User: The target is a YxeA family protein from Staphylococcaceae, possibly a single domain of it: MGVIDQFNPFEKEENGYLKTKKPDGKVDLSRSTYTQKIYDKKGESRKITFTSEKPLKVDRYLMIKHKGAHVSGYIEVDVSDIPEKAFNEIEK

The starting binder is this nanobody: DVQLVESGGGVVQPGGSLRLSCVASGYPVSLAVMGWYRQAPGKEREKVAHITSKGSPYYADSAKGRFTISRDESKNTVYLQMNSLRPEDTAAYYCRAIRVRSNGSYWGQGTLVTVSS

Structure prediction before any mutation:
């Protein structure tokens, strides 16, 4: 799913944005998995799957660093840090 | 604390116009995403429009071409100009503020709009 993208020299690392929701599943007693659309600065979407170290607070905004389907990391961001086109799709 | 007070609702005939106002206190509208939502009886609340902190508007499909969101920073007020009103626009209309730094979300009490012959 994301492993081949991680090592693909033609894939570029990009930022995508989402609003958090309830997890889609658990990996173990603490880690949760999420599958949802993320939006880039042009408002274009991609479905991505990632795991958090603990359940994420709902209705928060994240920036996802990814290379194709591979997620390298995420951080929580303020609304002011979200590109306008991405925000419009997130809050449609 | 952000407080939002809507006004301007009323009864109009189909094809008519209304301007809704939302006066904010406790936080500048220029530092929030301001939005209008509506809820008809028995239905889920739906977005109508928002205006970003930078002043860029966004409209739901149901509002495009008929409604205009704007703001007046000097009065700390956001407006929804509603033209070509239809019976299906009948709803309670709510103002919402999302603070752009702390992501706090606040709602007004609502103002009633009725479109009927």
């Amino acid at each position: 799913m994301g492993v081949i993208d991680q090592f693909n020299p033609f894939e570029k690392e990009e930022n995508g944005y989402l609003k958090t929701k309830k997890p889609d599943g658990k990996v173990d007693l603490s880690r949760s998995t999420y599958t949802q659309k993320i939006y880039d600065k042009k408002g274009e979407s991609r479905k991505i799957t990632f795991t958090s170290e603990k359940p994420l607070k709902v209705d928060r905004y994240l920036m996802i660093k990814h290379k194709g389907a591979h997620v390298s990391g995420y951080i929580e961001v303020d609304v002011s840090d979200i590109p306008e086109k991405a925000f419009n799709e997130i809050e449609k | 604390d952000v407080q939002l007070v809507e006004s301007g609702g009323g009864v109009v005939q189909p094809g008519g116009s209304l301007r809704l106002s939302c006066v904010a206190s406790g936080y500048p509208v220029s530092l929030a995403v301001m939005g209008w939502y509506r809820q008809a009886p028995g239905k889920e609340r739906e977005k109508v429009a928002h205006i970003t902190s930078k002043g860029s508007p966004y409209y739901a499909d149901s509002a495009k071409g008929r409604f205009t969101i704007s703001r007046d920073e000097s009065k700390n007020t956001v407006y929804l100009q509603m033209n070509s009103l239809r019976p299906e626009d009948t709803a309670a209309y709510y103002c919402r503020a999302i603070r752009v730094r702390s992501n706090g979300s606040y709602w007004g009490q609502g103002t009633l709009v009725t479109v009927s012959s």

Which site does it face?

Reply: The site takes in the target's helical Val79, Ser80, Glu84, Phe87, Asn88 and Glu91, strand residues Lys19, Arg60 and Tyr61, and loop residues Asp78 and Lys92. Numbering runs sequentially along each chain, with no antibody scheme. Every structure and binding outcome here is predicted, not measured. Each variant edits the best nanobody so far, called the parent.

User: Give me a call on S56K/N103W: keep, cut, or indifferent?

Reply: Cut; predicted binding worsens. In the parent, CDR2's Ser56 hydrogen-bonds to target Glu84, while CDR3's Asn103 rests on target Tyr61 and bonds to the backbone of Val77 and Val79. The variant has no reliable pose, but both replacements may be too large.

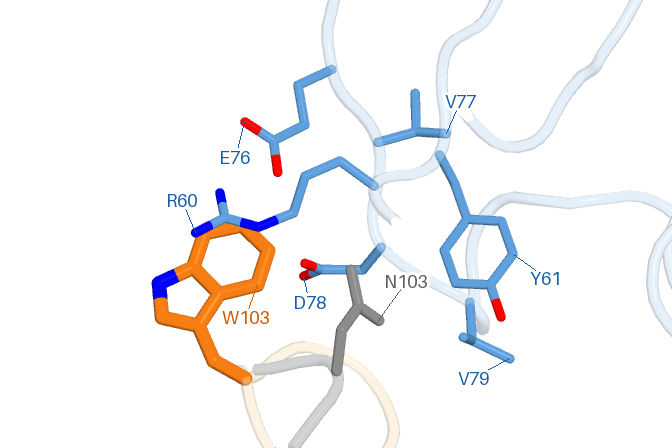
N103W overlaid on the parent's pose near target Tyr61, Val77 and Val79, with the old side chain gray, the new orange and target residues blue. Each close-up shows one of several predicted models, with close polar atoms joined by dashes; the description keeps to bonds found in a majority of the models.

User: Where does V33K/Y58P land relative to the parent?

Reply: Below it, by prediction. CDR1's Val33 lies against target Phe87, and CDR2's Tyr58 against target Asn88. The variant cannot be placed confidently. Lysine may put charge on a nonpolar contact, while proline may distort CDR2.

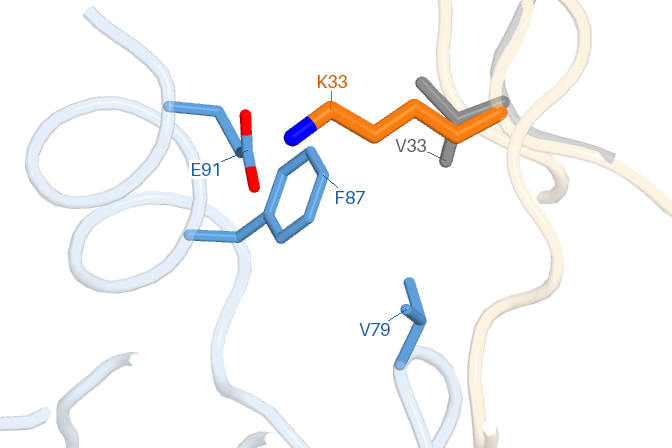
V33K overlaid on the parent's pose near target Val79, Phe87 and Glu91.

User: Is Y58I/V100P expected to increase affinity?

Reply: No; a decrease is expected, and the pose is uncertain. CDR3's Val100 touches target Ser80 and pairs backbone to backbone with Val79. Proline lacks an amide hydrogen, which could spoil that pairing, and isoleucine removes the ring facing target Asn88.

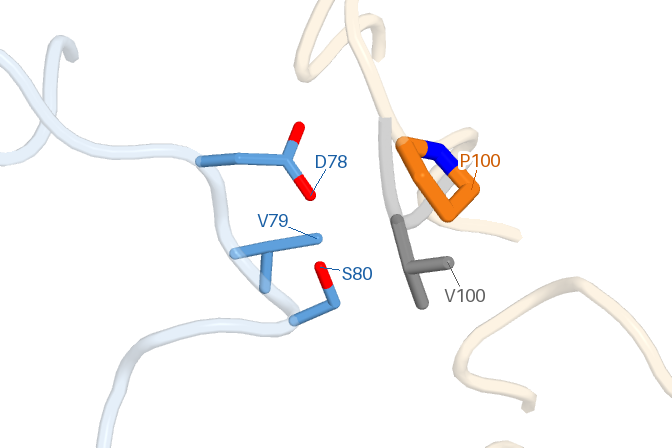
V100P beside target Asp78, Val79 and Ser80.

User: Is binding better after H50F/N103H, or not?

Reply: Not. It is predicted to be worse, with no dependable pose. CDR2's His50 both contacts target Phe87 and hydrogen-bonds to Asn88, and phenylalanine cannot make that bond. Histidine at 103 may also crowd the target backbone.

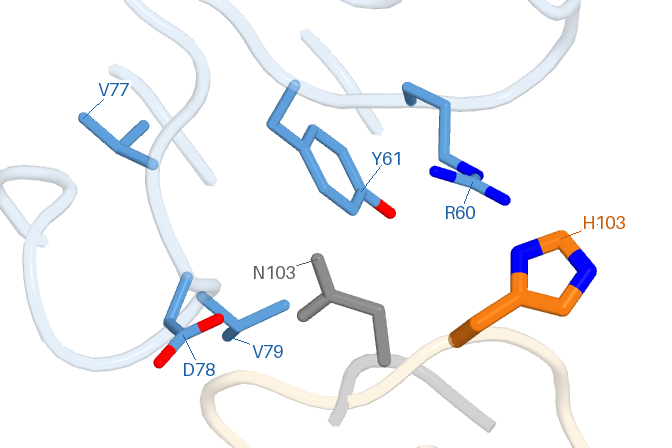
N103H overlaid on the parent's pose near target Tyr61, Val77 and Val79.

User: Keep or cut S56W/I98E?

Reply: Cut; modelled binding falls, and no clear pose emerges. Tryptophan replaces the small serine bonded to target Glu84. CDR3's Ile98 leans on target Phe87, so glutamate plausibly brings an unwelcome charge to that ring and the nearby Glu91.

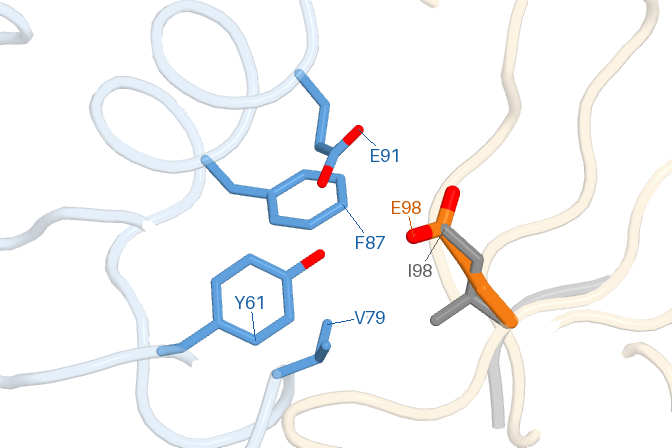
I98E overlaid on the parent's pose near target Phe87 and Glu91.

User: How does Y58F/R99K compare with the parent?

Reply: It is predicted above it and becomes the new parent. Phe58 sits against target Asn88 as tyrosine does, and CDR3's Lys99 only grazes target Val79, like arginine. These contacts do not explain the gain.

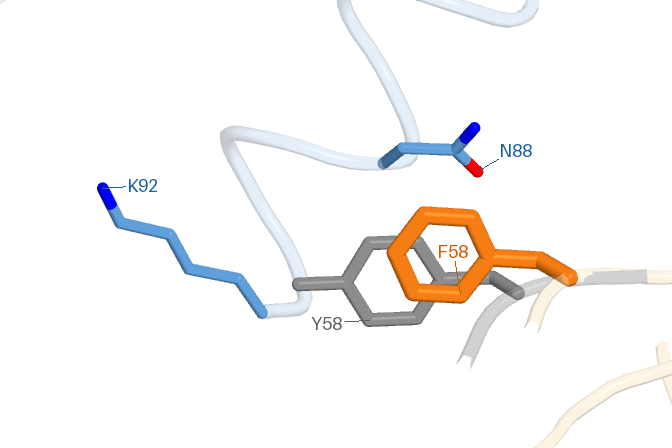
Y58F beside target Asn88 and Lys92.

User: Should S56N/F58Y raise affinity?

Reply: No; little change is expected, so the parent stays. Asn56 preserves the hydrogen bond to target Glu84, Tyr58 still meets Asn88, and framework Lys47 picks up contact with target Lys92. Both edits look tolerable, unless their effects cancel.

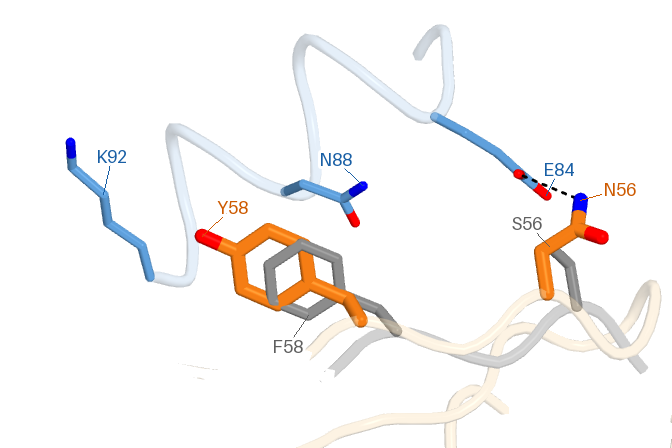
S56N/F58Y beside target Glu84, Asn88 and Lys92.

User: Is binding better after I98V/R101M?

Reply: No, it is computed to be far worse, without a trustworthy pose. Methionine gives up the salt bridge from CDR3's Arg101 to target Asp78. Ile98 only brushes target Tyr61, Val79, Phe87 and Glu91 in this parent, and valine is shorter still. Either loss could matter.

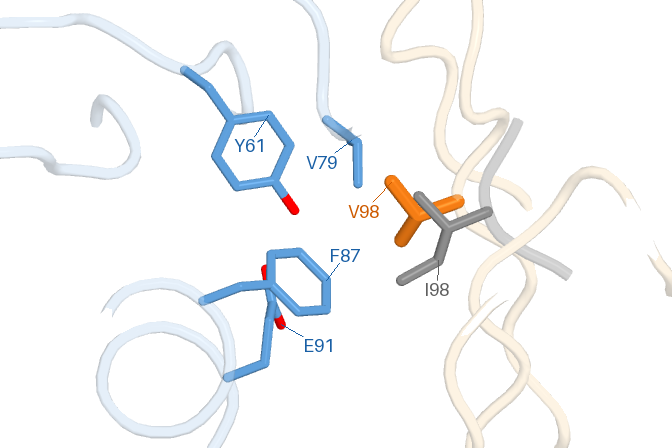
I98V among target Tyr61, Val79, Phe87 and Glu91.

User: What is the call on H50Y/F58Q?

Reply: Cut; predicted binding drops sharply, and the placement is unreliable. Tyrosine may be too long to reproduce His50's fit against target Phe87 and bond to Asn88. Glutamine also removes the aromatic face covering that asparagine.

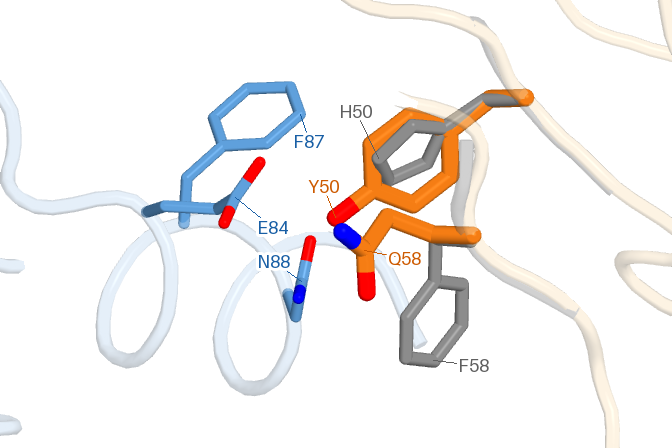
H50Y/F58Q overlaid on the parent's pose near target Glu84, Phe87 and Asn88.

User: Where does R96M/I98F land?

Reply: Far below the parent in the predictions, with no settled pose. CDR3's Arg96 forms a salt bridge with target Glu91, despite lying near the like-charged Lys19. Methionine removes both attraction and repulsion, and phenylalanine at 98 may be too bulky beside target Phe87.

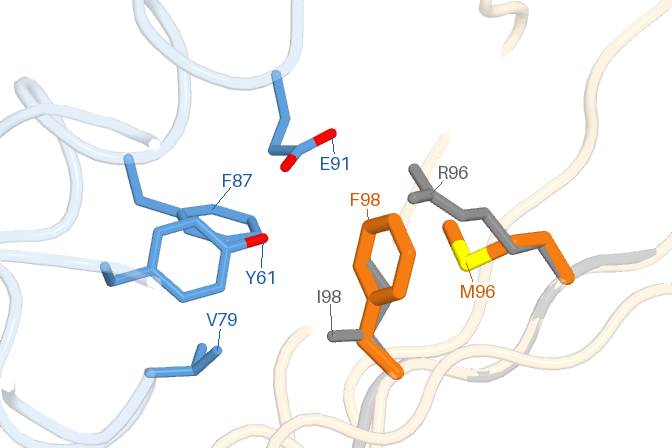
R96M/I98F overlaid on the parent's pose near target Tyr61, Phe87 and Glu91.

User: Is T52N/N103S expected to increase affinity?

Reply: Yes, a large increase is expected, making this the parent. CDR2's position 52 skims target Glu84 either way. Ser103 gives up asparagine's contact with target Tyr61 and just reaches Arg60.

Elsewhere, binder Tyr37 bonds to target Glu91's backbone, Lys47 meets target Lys92, and His50 replaces Ser56 in bonding to target Glu84, while Val100 loses its pairing with target Val79. A smaller residue at 103 may let the nanobody resettle, though neither edit is isolated.

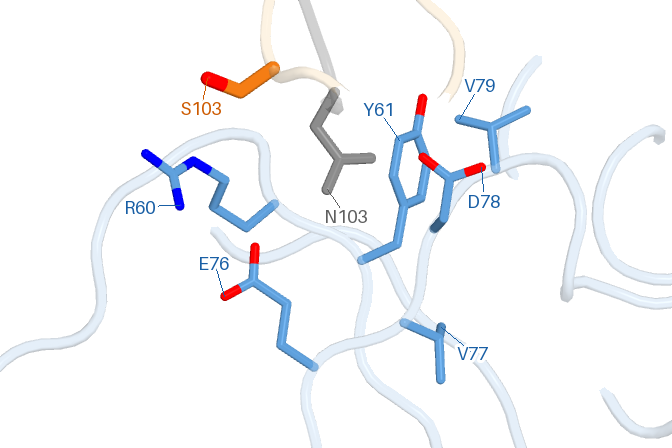
N103S near target Arg60, Tyr61, Val77 and Val79.

User: Does R96N/I98K bind better, or not?

Reply: Not. It is modelled as much worse and lacks a credible pose. Asparagine cannot keep Arg96's salt bridge to target Glu91. Lysine might offer a substitute charge, but it displaces Ile98's nonpolar packing on target Phe87 and Glu91.

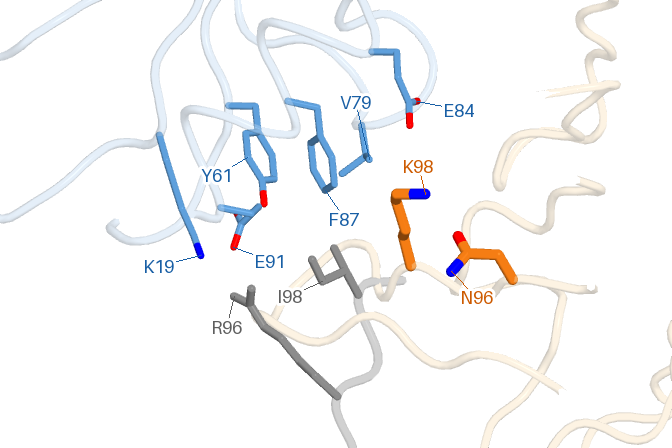
R96N/I98K near target Lys19, Phe87 and Glu91.

User: Keep, cut, or indifferent on K99L/S103N?

Reply: Cut; computed binding weakens. Leu99, like lysine, hardly contacts target Val79. Asn103 again meets target Tyr61 and bonds to the Val77 and Val79 backbone, and binder Val33 and Ile98 gain contact with Val79. However, Arg101 loses a backbone hydrogen bond to target Asp78. Added contacts need not mean a better design.

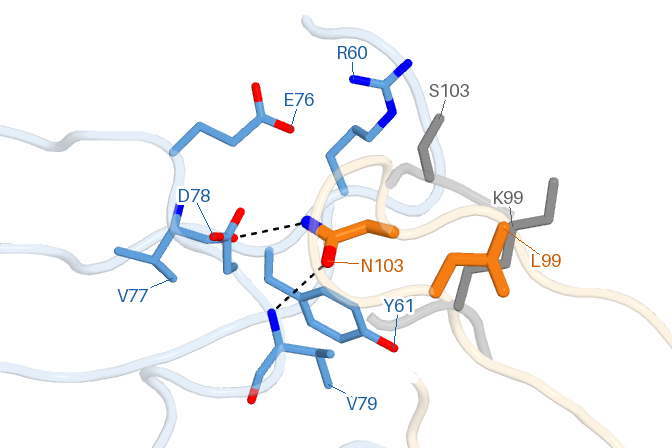
K99L/S103N near target Tyr61, Val77, Asp78 and Val79.

User: Where does I98L/S102G stand against the parent?

Reply: Above it, as predicted binding goes, so both edits carry forward. Leu98 contacts target Val79 and Phe87, where isoleucine meets Phe87 and Glu91. Gly102 makes a backbone hydrogen bond to target Asp78, which serine only brushes. Leucine's shape may suit the nonpolar patch, and glycine's flexibility may help CDR3 turn.

Binder Ser56 takes back target Glu84 from His50, His50 packs against target Asn88, and Phe58 replaces Lys47 against target Lys92. Binder Tyr37's bond to target Glu91 goes.

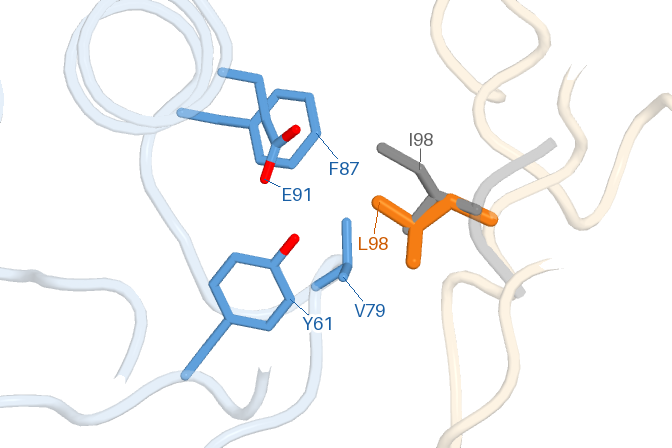
I98L among target Tyr61, Val79, Phe87 and Glu91.

User: Would L98M/V100T be expected to increase affinity?

Reply: No; a decrease is expected. Met98 keeps target Phe87 but trades Val79 for Tyr61. Thr100 retains the parent's backbone bonds to target Val79 and Ser80, yet stops packing against Val79. Both edits uncover that valine, a plausible cause.

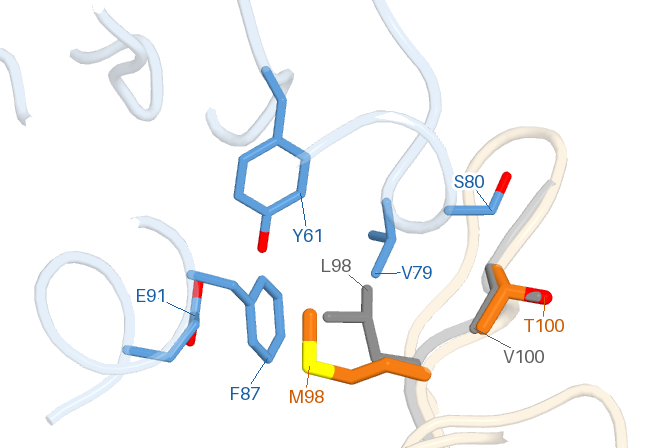
L98M/V100T near target Tyr61, Val79, Ser80 and Phe87.

User: Is binding better after F58Y/K99L?

Reply: No, it is predicted to be worse. Either ring at 58 contacts target Asn88 and Lys92, and position 99 stays at the fringe of target Val79, so the contacts offer no explanation. Leu99 appears in two weaker variants, but never as the only edit.

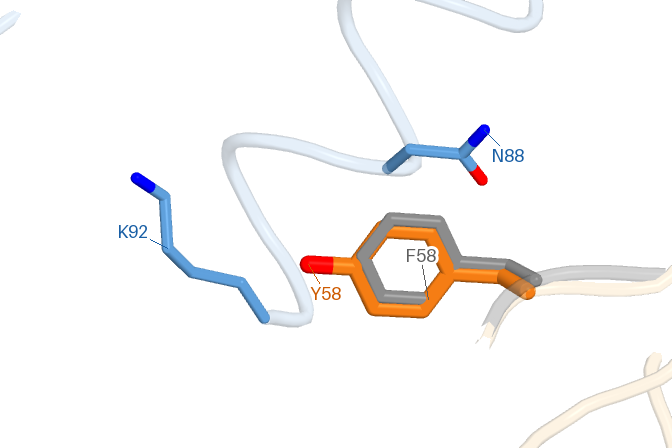
F58Y beside target Asn88 and Lys92.

User: And the call on V100S/G102R?

Reply: Cut; predicted binding is far weaker. Ser100 only grazes target Asp78 and Val79, losing valine's packing and backbone bonds with Val79 and Ser80. Arg102 forfeits glycine's bond to target Asp78 and finds no steady partner, despite its opposite charge. This stretch of CDR3 seems to come loose.

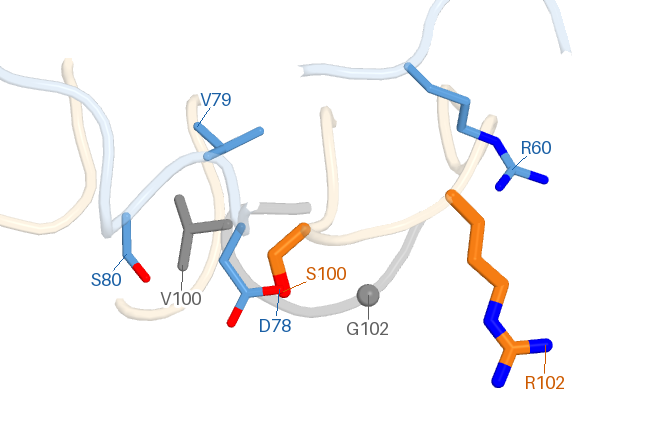
V100S/G102R near target Arg60, Asp78, Val79 and Ser80.

User: Which design is best overall?

Reply: The one carrying T52N/Y58F/I98L/R99K/S102G/N103S, predicted to bind far better than the start, with moderate confidence in its interface: DVQLVESGGGVVQPGGSLRLSCVASGYPVSLAVMGWYRQAPGKEREKVAHINSKGSPFYADSAKGRFTISRDESKNTVYLQMNSLRPEDTAAYYCRALKVRGSGSYWGQGTLVTVSS

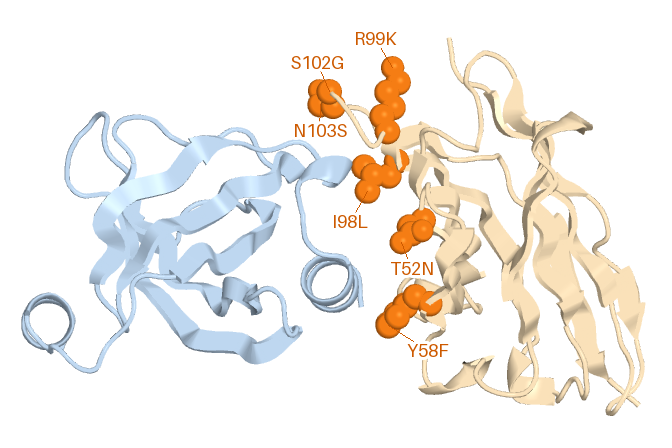
The final complex, with the target pale blue, the binder pale orange and side chains that differ from the start as orange spheres.

User: What does this target want from a binder?

Reply: The predictions favor nonpolar cover for target Val79 and Phe87, supplied by binder Val33, Leu98 and Val100, with Val100's backbone bonded to target Val79 and Ser80. Around that core, they favor arginines at 96 and 101 for target Glu91 and Asp78, and small residues at 102 and 103, namely glycine and serine.

Along the target's helix, they favor histidine at 50 for Phe87 and Asn88, a small hydrogen-bonding side chain at 56 for Glu84, and an aromatic ring at 58 for Asn88 and Lys92. Binder Lys47 adds a bond to target Glu91's backbone. Asn52 and Lys99 accompany gains without a clear role.

They disfavor charge at 33 or 98, proline at 58 or 100, polar side chains at 100, larger rings at 50, bulk at 56, 102 or 103, and loss of either arginine. Since every variant pairs two edits, each single-position preference remains an inference.